# Design review: a minibinder against Teredinibacter turnerae ferredoxin

The starting design was a helical minibinder of 91 residues that sat against a strand and the neighboring helices of ferredoxin from Teredinibacter turnerae.

Target sequence: MAKAQLTFKDIDLTLTVPVGVRVIEISDKLGSGIIYGCREGDCGTCLMKVDEGWSNLSTISVVEDKILRENSAGKHHRLACQAQVLGDVTVSPA

Starting design: SSNVSLEELIELFNKALNEFGYETEDEFYNNAAAAAYAIALKIMGDREKAKKALKEMKKYIKELKKGEKKSIEEIIKEMAEALLEILRRLA

Predicted complex (target, then binder):
Amino acid sequence: MAKAQLTFKDIDLTLTVPVGVRVIEISDKLGSGIIYGCREGDCGTCLMKVDEGWSNLSTISVVEDKILRENSAGKHHRLACQAQVLGDVTVSPA
Amino acid sequence: SSNVSLEELIELFNKALNEFGYETEDEFYNNAAAAAYAIALKIMGDREKAKKALKEMKKYIKELKKGEKKSIEEIIKEMAEALLEILRRLA
């Protein structure tokens, strides 16, 4: 089974997670409040910064891209509800 | 604050570790630290206190890894004991 390391930089916590898992799924398992924001992919409040491993996240879909632009997201921002972990990655709240 | 028991903490650690899964010692301890954070947050309802609990728990895990080899069950009990002490102090 393929696995990757997901790091939440703001709390200095690293987990080994299954490849393909969405970041929000792990945040939910750790309890609401690790990454603030809406858990639905349509409001943009699950915005997170990708500190390391940008290329290790799933490709940005048309839907996610639209929401990122509507929320004036920075260059290395993703939606935790959309981004799937494919390799080692470090994230923090936006 | 709630009065959490050692038995409840052991159960919570076991549940979290089974849910995350692990194959290596490093994976086990990373997931145990994550479990400690999640448990602390659930019990205290305070993100900053949960972060402090995680920091202390990571120090404990580092020392635990230096000790004699123990069964998984014994390690979980010891981590639960440590977390219980941390939660009582931070409450």

The binder's helix 2 covered a hydrophobic patch, with A34 on target L13 and L15, Y37 on target I11 and I34, and A38 on target L30. Salt bridges flanked it: binder E23 and E27 paired with target K3, while R47 and K58 on binder helix 3 paired with target D10 and D12, respectively. Below, residues belong to the binder unless assigned to the target.

Every structure, gain, loss and tie described here was estimated by computation, not measured.

## 1. N30→M/A32→S/K42→R

All three substitutions lay in helix 2, where N30 only grazed the target strand and A32 and K42 had no lasting contact. The mutant came out ahead in the prediction and became the running best. M30 rested on target Q5, T14 and L15, and neighboring N31 gained hydrogen bonds to target T16. Methionine was the likeliest contributor, since S32 and R42 stayed off the interface, but it was not tested alone.

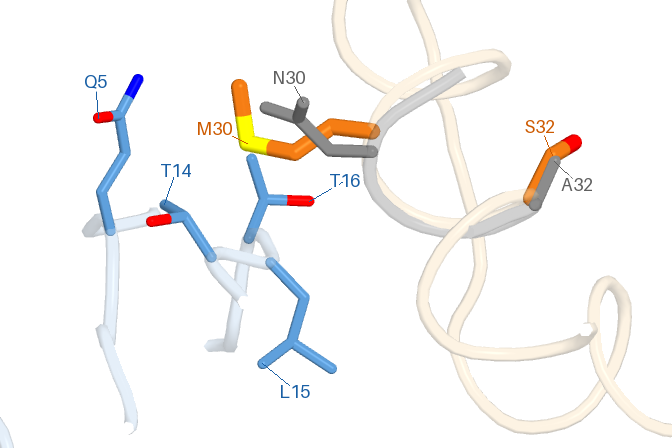
N30→M and A32→S with target Q5, T14, L15 and T16; old side chains are gray, new ones orange and target residues blue. The close-ups each come from a single predicted structure, whose polar contacts are dashed; the text follows the consensus of the predictions, so the two can differ.

## 2. A34→L

Leucine replaced the helix 2 alanine that sat against target L13 and L15. This was computed to be strongly unfavorable. L34 also reached target L30, but M30 lost target Q5 and N31 lost its hydrogen bond to the target T16 backbone. The added bulk probably pried the helix away from the strand.

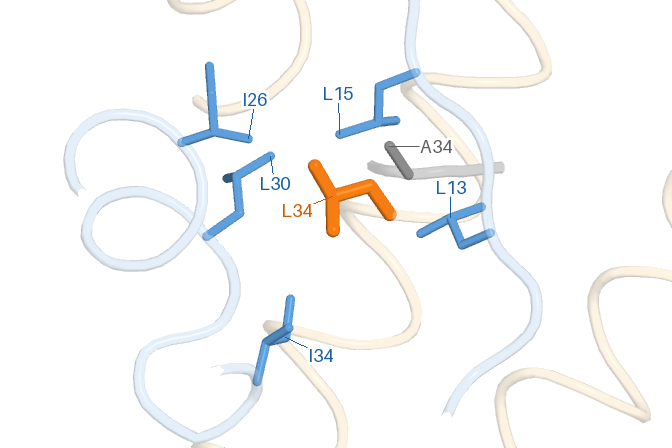
A34→L among target L13, L15, I26, L30 and I34.

## 3. Y37→F/L41→Q/K58→I

Y37 had touched target I11 and L13, L41 had lain on target G31, and K58 had held target D12 through a salt bridge and a backbone hydrogen bond. The mutant was expected to be a weaker binder than the running best. F37 still found hydrophobic partners, but Q41 and I58 made only marginal contact. Losing the lysine's two bonds was a plausible cause, though not an isolated one.

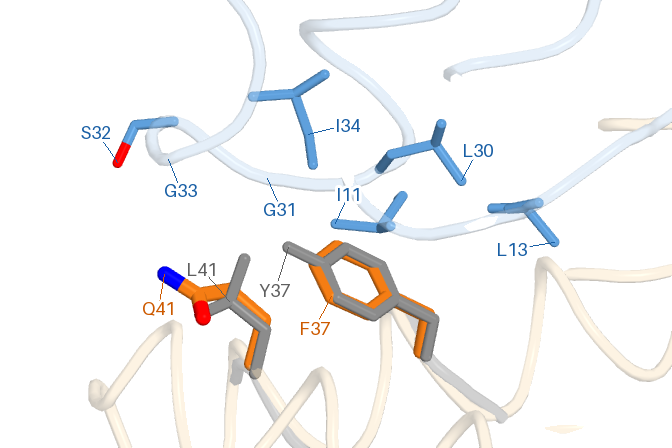
Y37→F and L41→Q with target I11, L13, L30, G31 and I34.

## 4. Y22→F

This substitution removed the hydroxyl from a loop tyrosine that only brushed target K3. The prediction was essentially unchanged, and the running best was kept. F22 remained just as peripheral, suggesting that the hydroxyl did little at the interface.

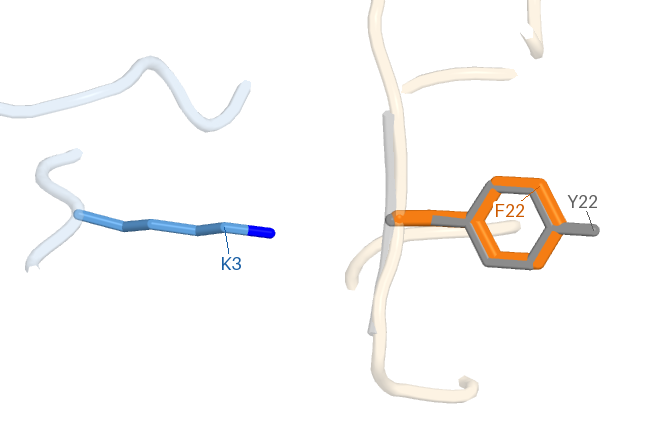
Y22→F near target K3.

## 5. A33→S/K58→P

A33 in helix 2 had scarcely reached target L13, whereas K58 was doubly bonded to target D12. The pair came out far behind in the prediction. S33 stayed marginal and P58 lost contact. Proline cannot supply a charge or a backbone NH, so it may have both released the target aspartate and disturbed helix 3.

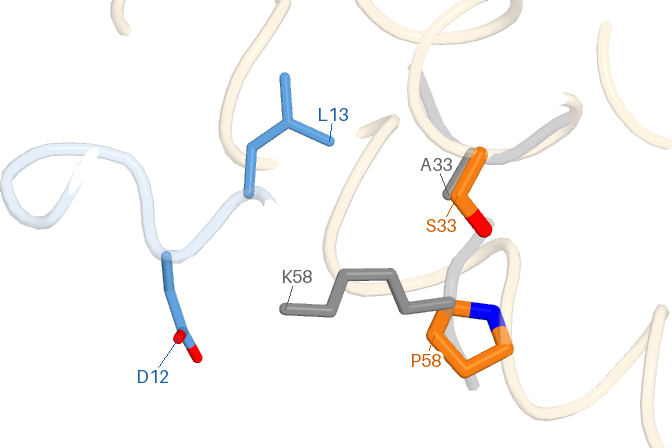
K58→P and A33→S with target D12 and L13.

## 6. N31→M

Methionine replaced the helix 2 asparagine that hydrogen-bonded to the backbone and side chain of target T16. The exchange was computed to be favorable and was carried forward. M31 lay across target L15 and T16, while E23 regained target K3 and L54 regained target I11. Covering this strand with a flexible nonpolar chain was apparently worth more than hydrogen bonds for which water competes.

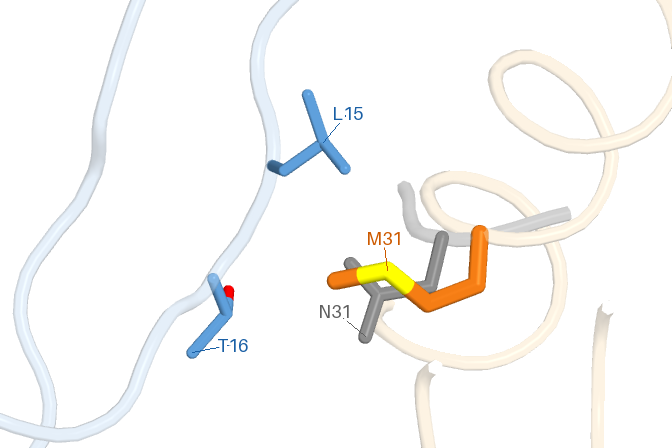
N31→M beside target L15 and T16.

## 7. F20→Y

A hydroxyl was added to the helix 1 ring that leaned on target K29. The mutant came out behind the new running best in the prediction. Y20 kept the same partner, so the contacts did not explain the result. Partly burying an unpaired hydroxyl was one possible cost.

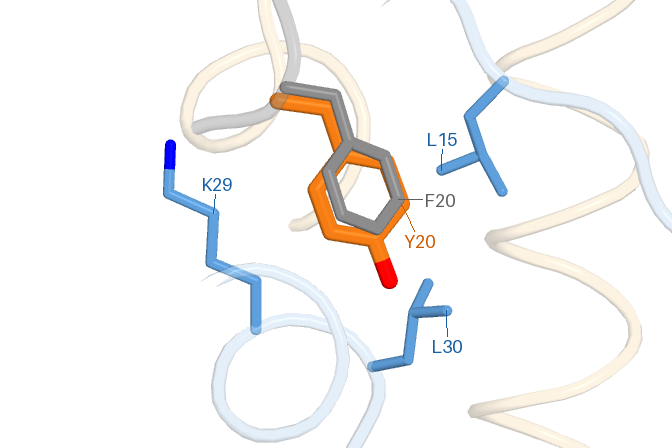
F20→Y with target L15, K29 and L30.

## 8. E27→D/R47→Y/L54→M

E27 and R47 had formed salt bridges with target K3 and D10, and L54 in helix 3 had covered target I11 and L13. A much weaker binder was expected from this combination. D27 hydrogen-bonded to target T16, Y47 rested on target I34, and M54 kept only target L13. Both salt bridges vanished, as did that of E23, and the replacement contacts presumably could not compensate.

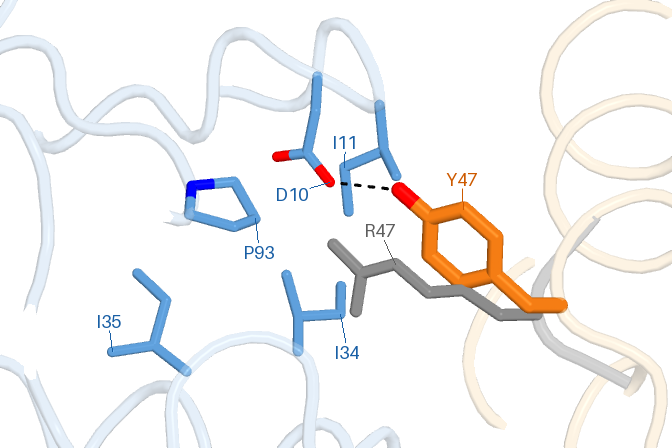
R47→Y with target D10, I11, I34, I35 and P93.

## 9. Y37→N

Asparagine replaced the helix 2 tyrosine that now spanned target I11 and L30. This single substitution was computed to be highly unfavorable. N37 touched only target L13. A short polar side chain probably could not cover the hydrophobic surface that the ring had bridged.

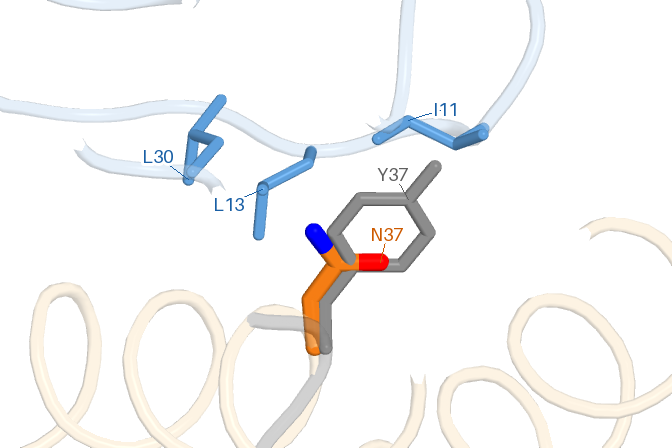
Y37→N among target I11, L13 and L30.

## 10. F20→V/A34→E/R47→V

F20 had contacted target K29, A34 had faced target L13 and L15, and R47 had paired with target D10. The prediction put this mutant far behind. It could not be placed reliably on the target, so its contacts were unknown. Forcing a charge into the tight nonpolar site at position 34 was a reasonable suspect, although either valine could have contributed.

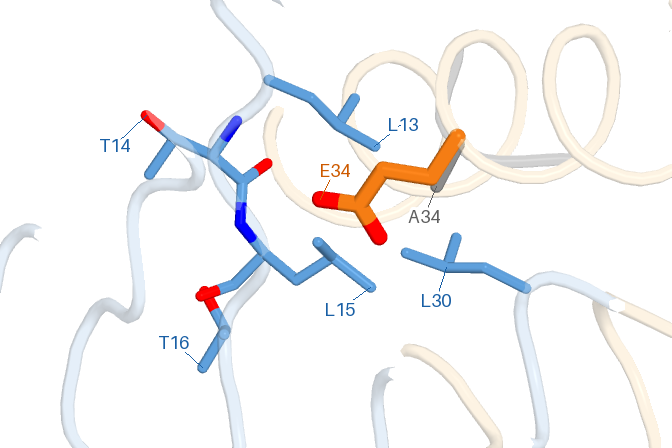
A34→E near target L13, L15 and L30, with the mutant laid onto the earlier design's pose.

## 11. R47→T/K58→H

These substitutions replaced the helix 3 residues that formed salt bridges with target D10 and D12. Together they were computed to be unfavorable. T47 merely skimmed target I34, and H58 kept the backbone hydrogen bond to target D12 without the salt bridge. This acidic stretch of the target seemed to prefer long, positively charged partners.

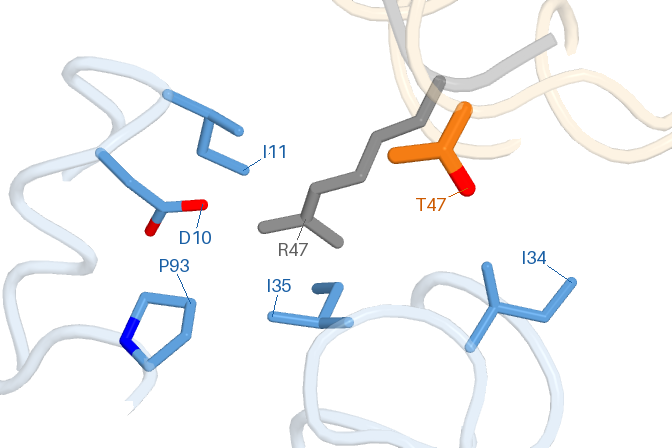
R47→T with target D10, I11, I34, I35 and P93.

## 12. K51→L/K58→F

Two helix 3 lysines became hydrophobic: K51, which lay along target I11, and K58, the partner of target D12. The mutant was expected to be a far weaker binder. L51 preserved its contact, but F58 hardly engaged the target. The lost bonds at position 58 again offered an explanation, though that residue was never changed alone.

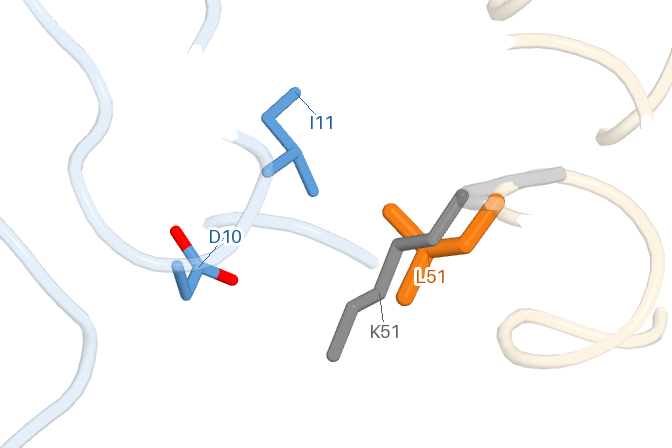
K51→L beside target D10 and I11.

## 13. E23→D/L41→N

Loop residue E23 had formed a salt bridge with target K3, and L41 in helix 2 had rested on target G31. This mutant came out ahead in the prediction and took over as the running best. D23 kept the salt bridge, and N41 hydrogen-bonded to the backbone of target L30. A short amide may suit the exposed backbone there, but the two substitutions were not separated.

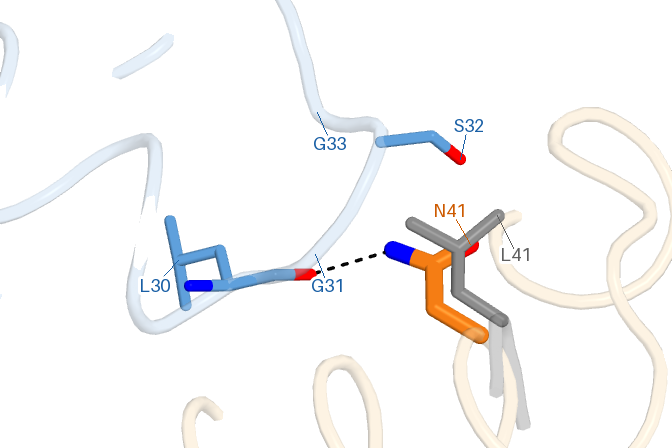
L41→N beside target L30, G31, S32 and G33.

## 14. F20→Q/D23→W/A38→M

By now F20 touched target L15, K29 and L30, with D23 on target K3 and A38 on target L30. Changing all three was computed to be unfavorable. M38 added target K29, but Q20 and W23 made only glancing contacts. The loss of both the ring's packing and the salt bridge probably outweighed that gain.

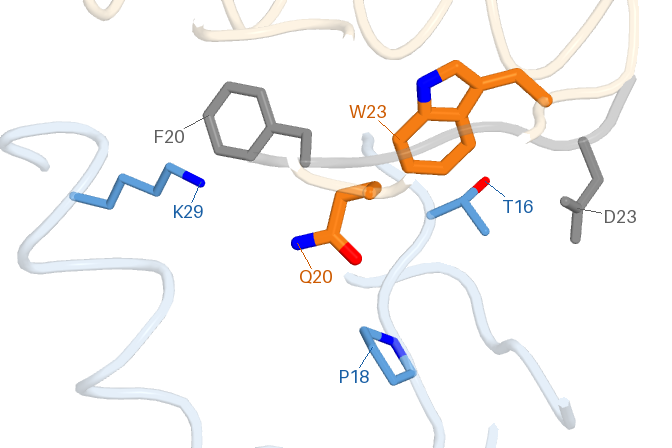
F20→Q and D23→W with target T16, P18 and K29, the old binder laid onto the new pose.

## 15. M30→I/M31→N

Both methionines had covered target L15 and T16, and M30 also reached target T14. The mutant came out behind in the prediction. I30 lost target T14, and N31 recovered its hydrogen bonds to target T16. This agreed with mutant 6 in suggesting that packing served position 31 better, and it left the isoleucine's own effect uncertain.

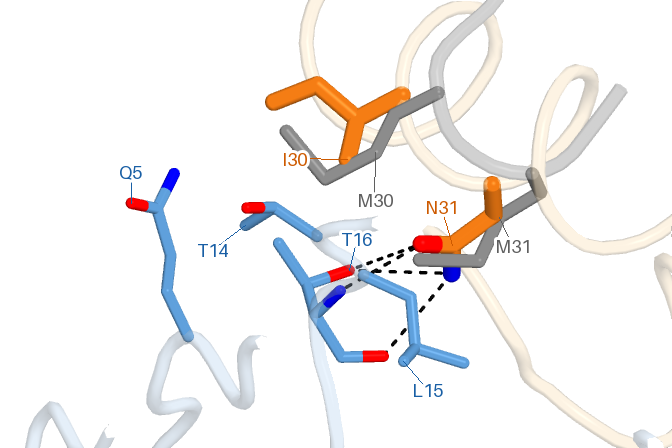
M30→I and M31→N with target Q5, T14, L15 and T16.

## 16. A34→S/K51→R

A34 had nestled against target L13 and L15, while K51 touched target I11 and hydrogen-bonded to the target D10 backbone. The result was expected to be a much weaker binder. The pose shifted, and neither new residue held a stable contact. A hydroxyl may be poorly tolerated between the target leucines, although the arginine could also have been responsible.

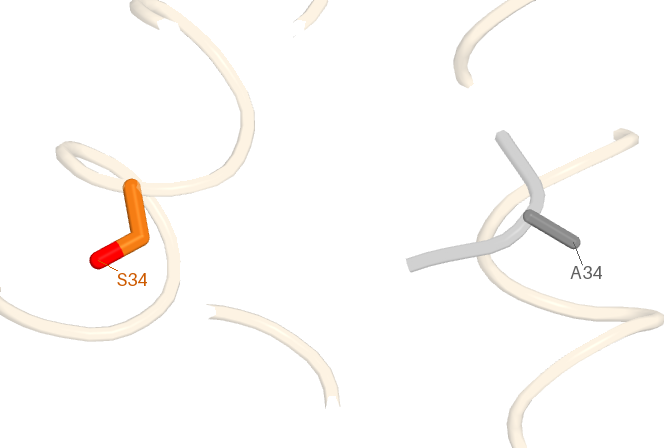
A34→S with the old binder laid onto the new pose and no target residue close enough to draw.

## The final design and what the target wants

Mutant 13 was the overall best and came out far ahead of the start in the prediction, with a confidently modelled interface. It carried E23→D/N30→M/N31→M/A32→S/L41→N/K42→R.

Final design: SSNVSLEELIELFNKALNEFGYDTEDEFYMMSAAAAYAIANRIMGDREKAKKALKEMKKYIKELKKGEKKSIEEIIKEMAEALLEILRRLA

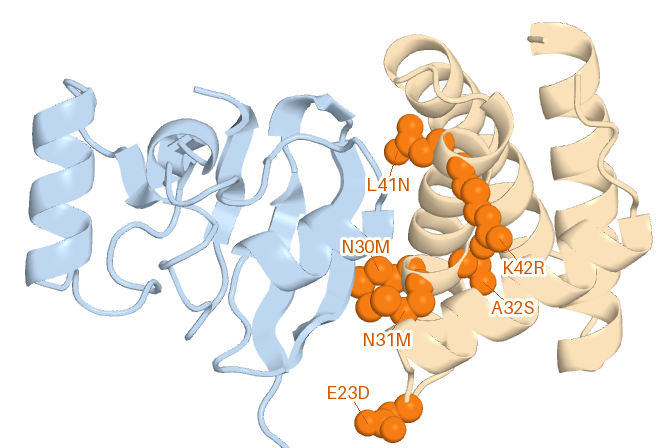
The final complex, with the target pale blue, the binder pale orange and side chains that differ from the start as orange spheres.

The predictions favored a nonpolar center on helix 2: methionines at 30 and 31 over target T14 to T16, alanine at 34 against target L13 and L15, and an aromatic ring at 37 across target I11 and L30. Binder F20, A38 and L54 extended this surface. Single substitutions gave the firmest support to F20, M31, A34 and Y37.

Around the rim, they favored complementary polar groups: acids at 23 and 27 for target K3, asparagine at 41 for the target L30 backbone, and lysines at 51 and 58 for target D10 to D12. These preferences rested on combined substitutions. Every mutant that replaced R47 also fell behind, although it was not among the final contacts.

The predictions argued against bulk at 34, a small polar residue at 37 and a hydroxyl on the ring at 20. Less directly, they also disfavored polarity at 34 and removing the rim's charges.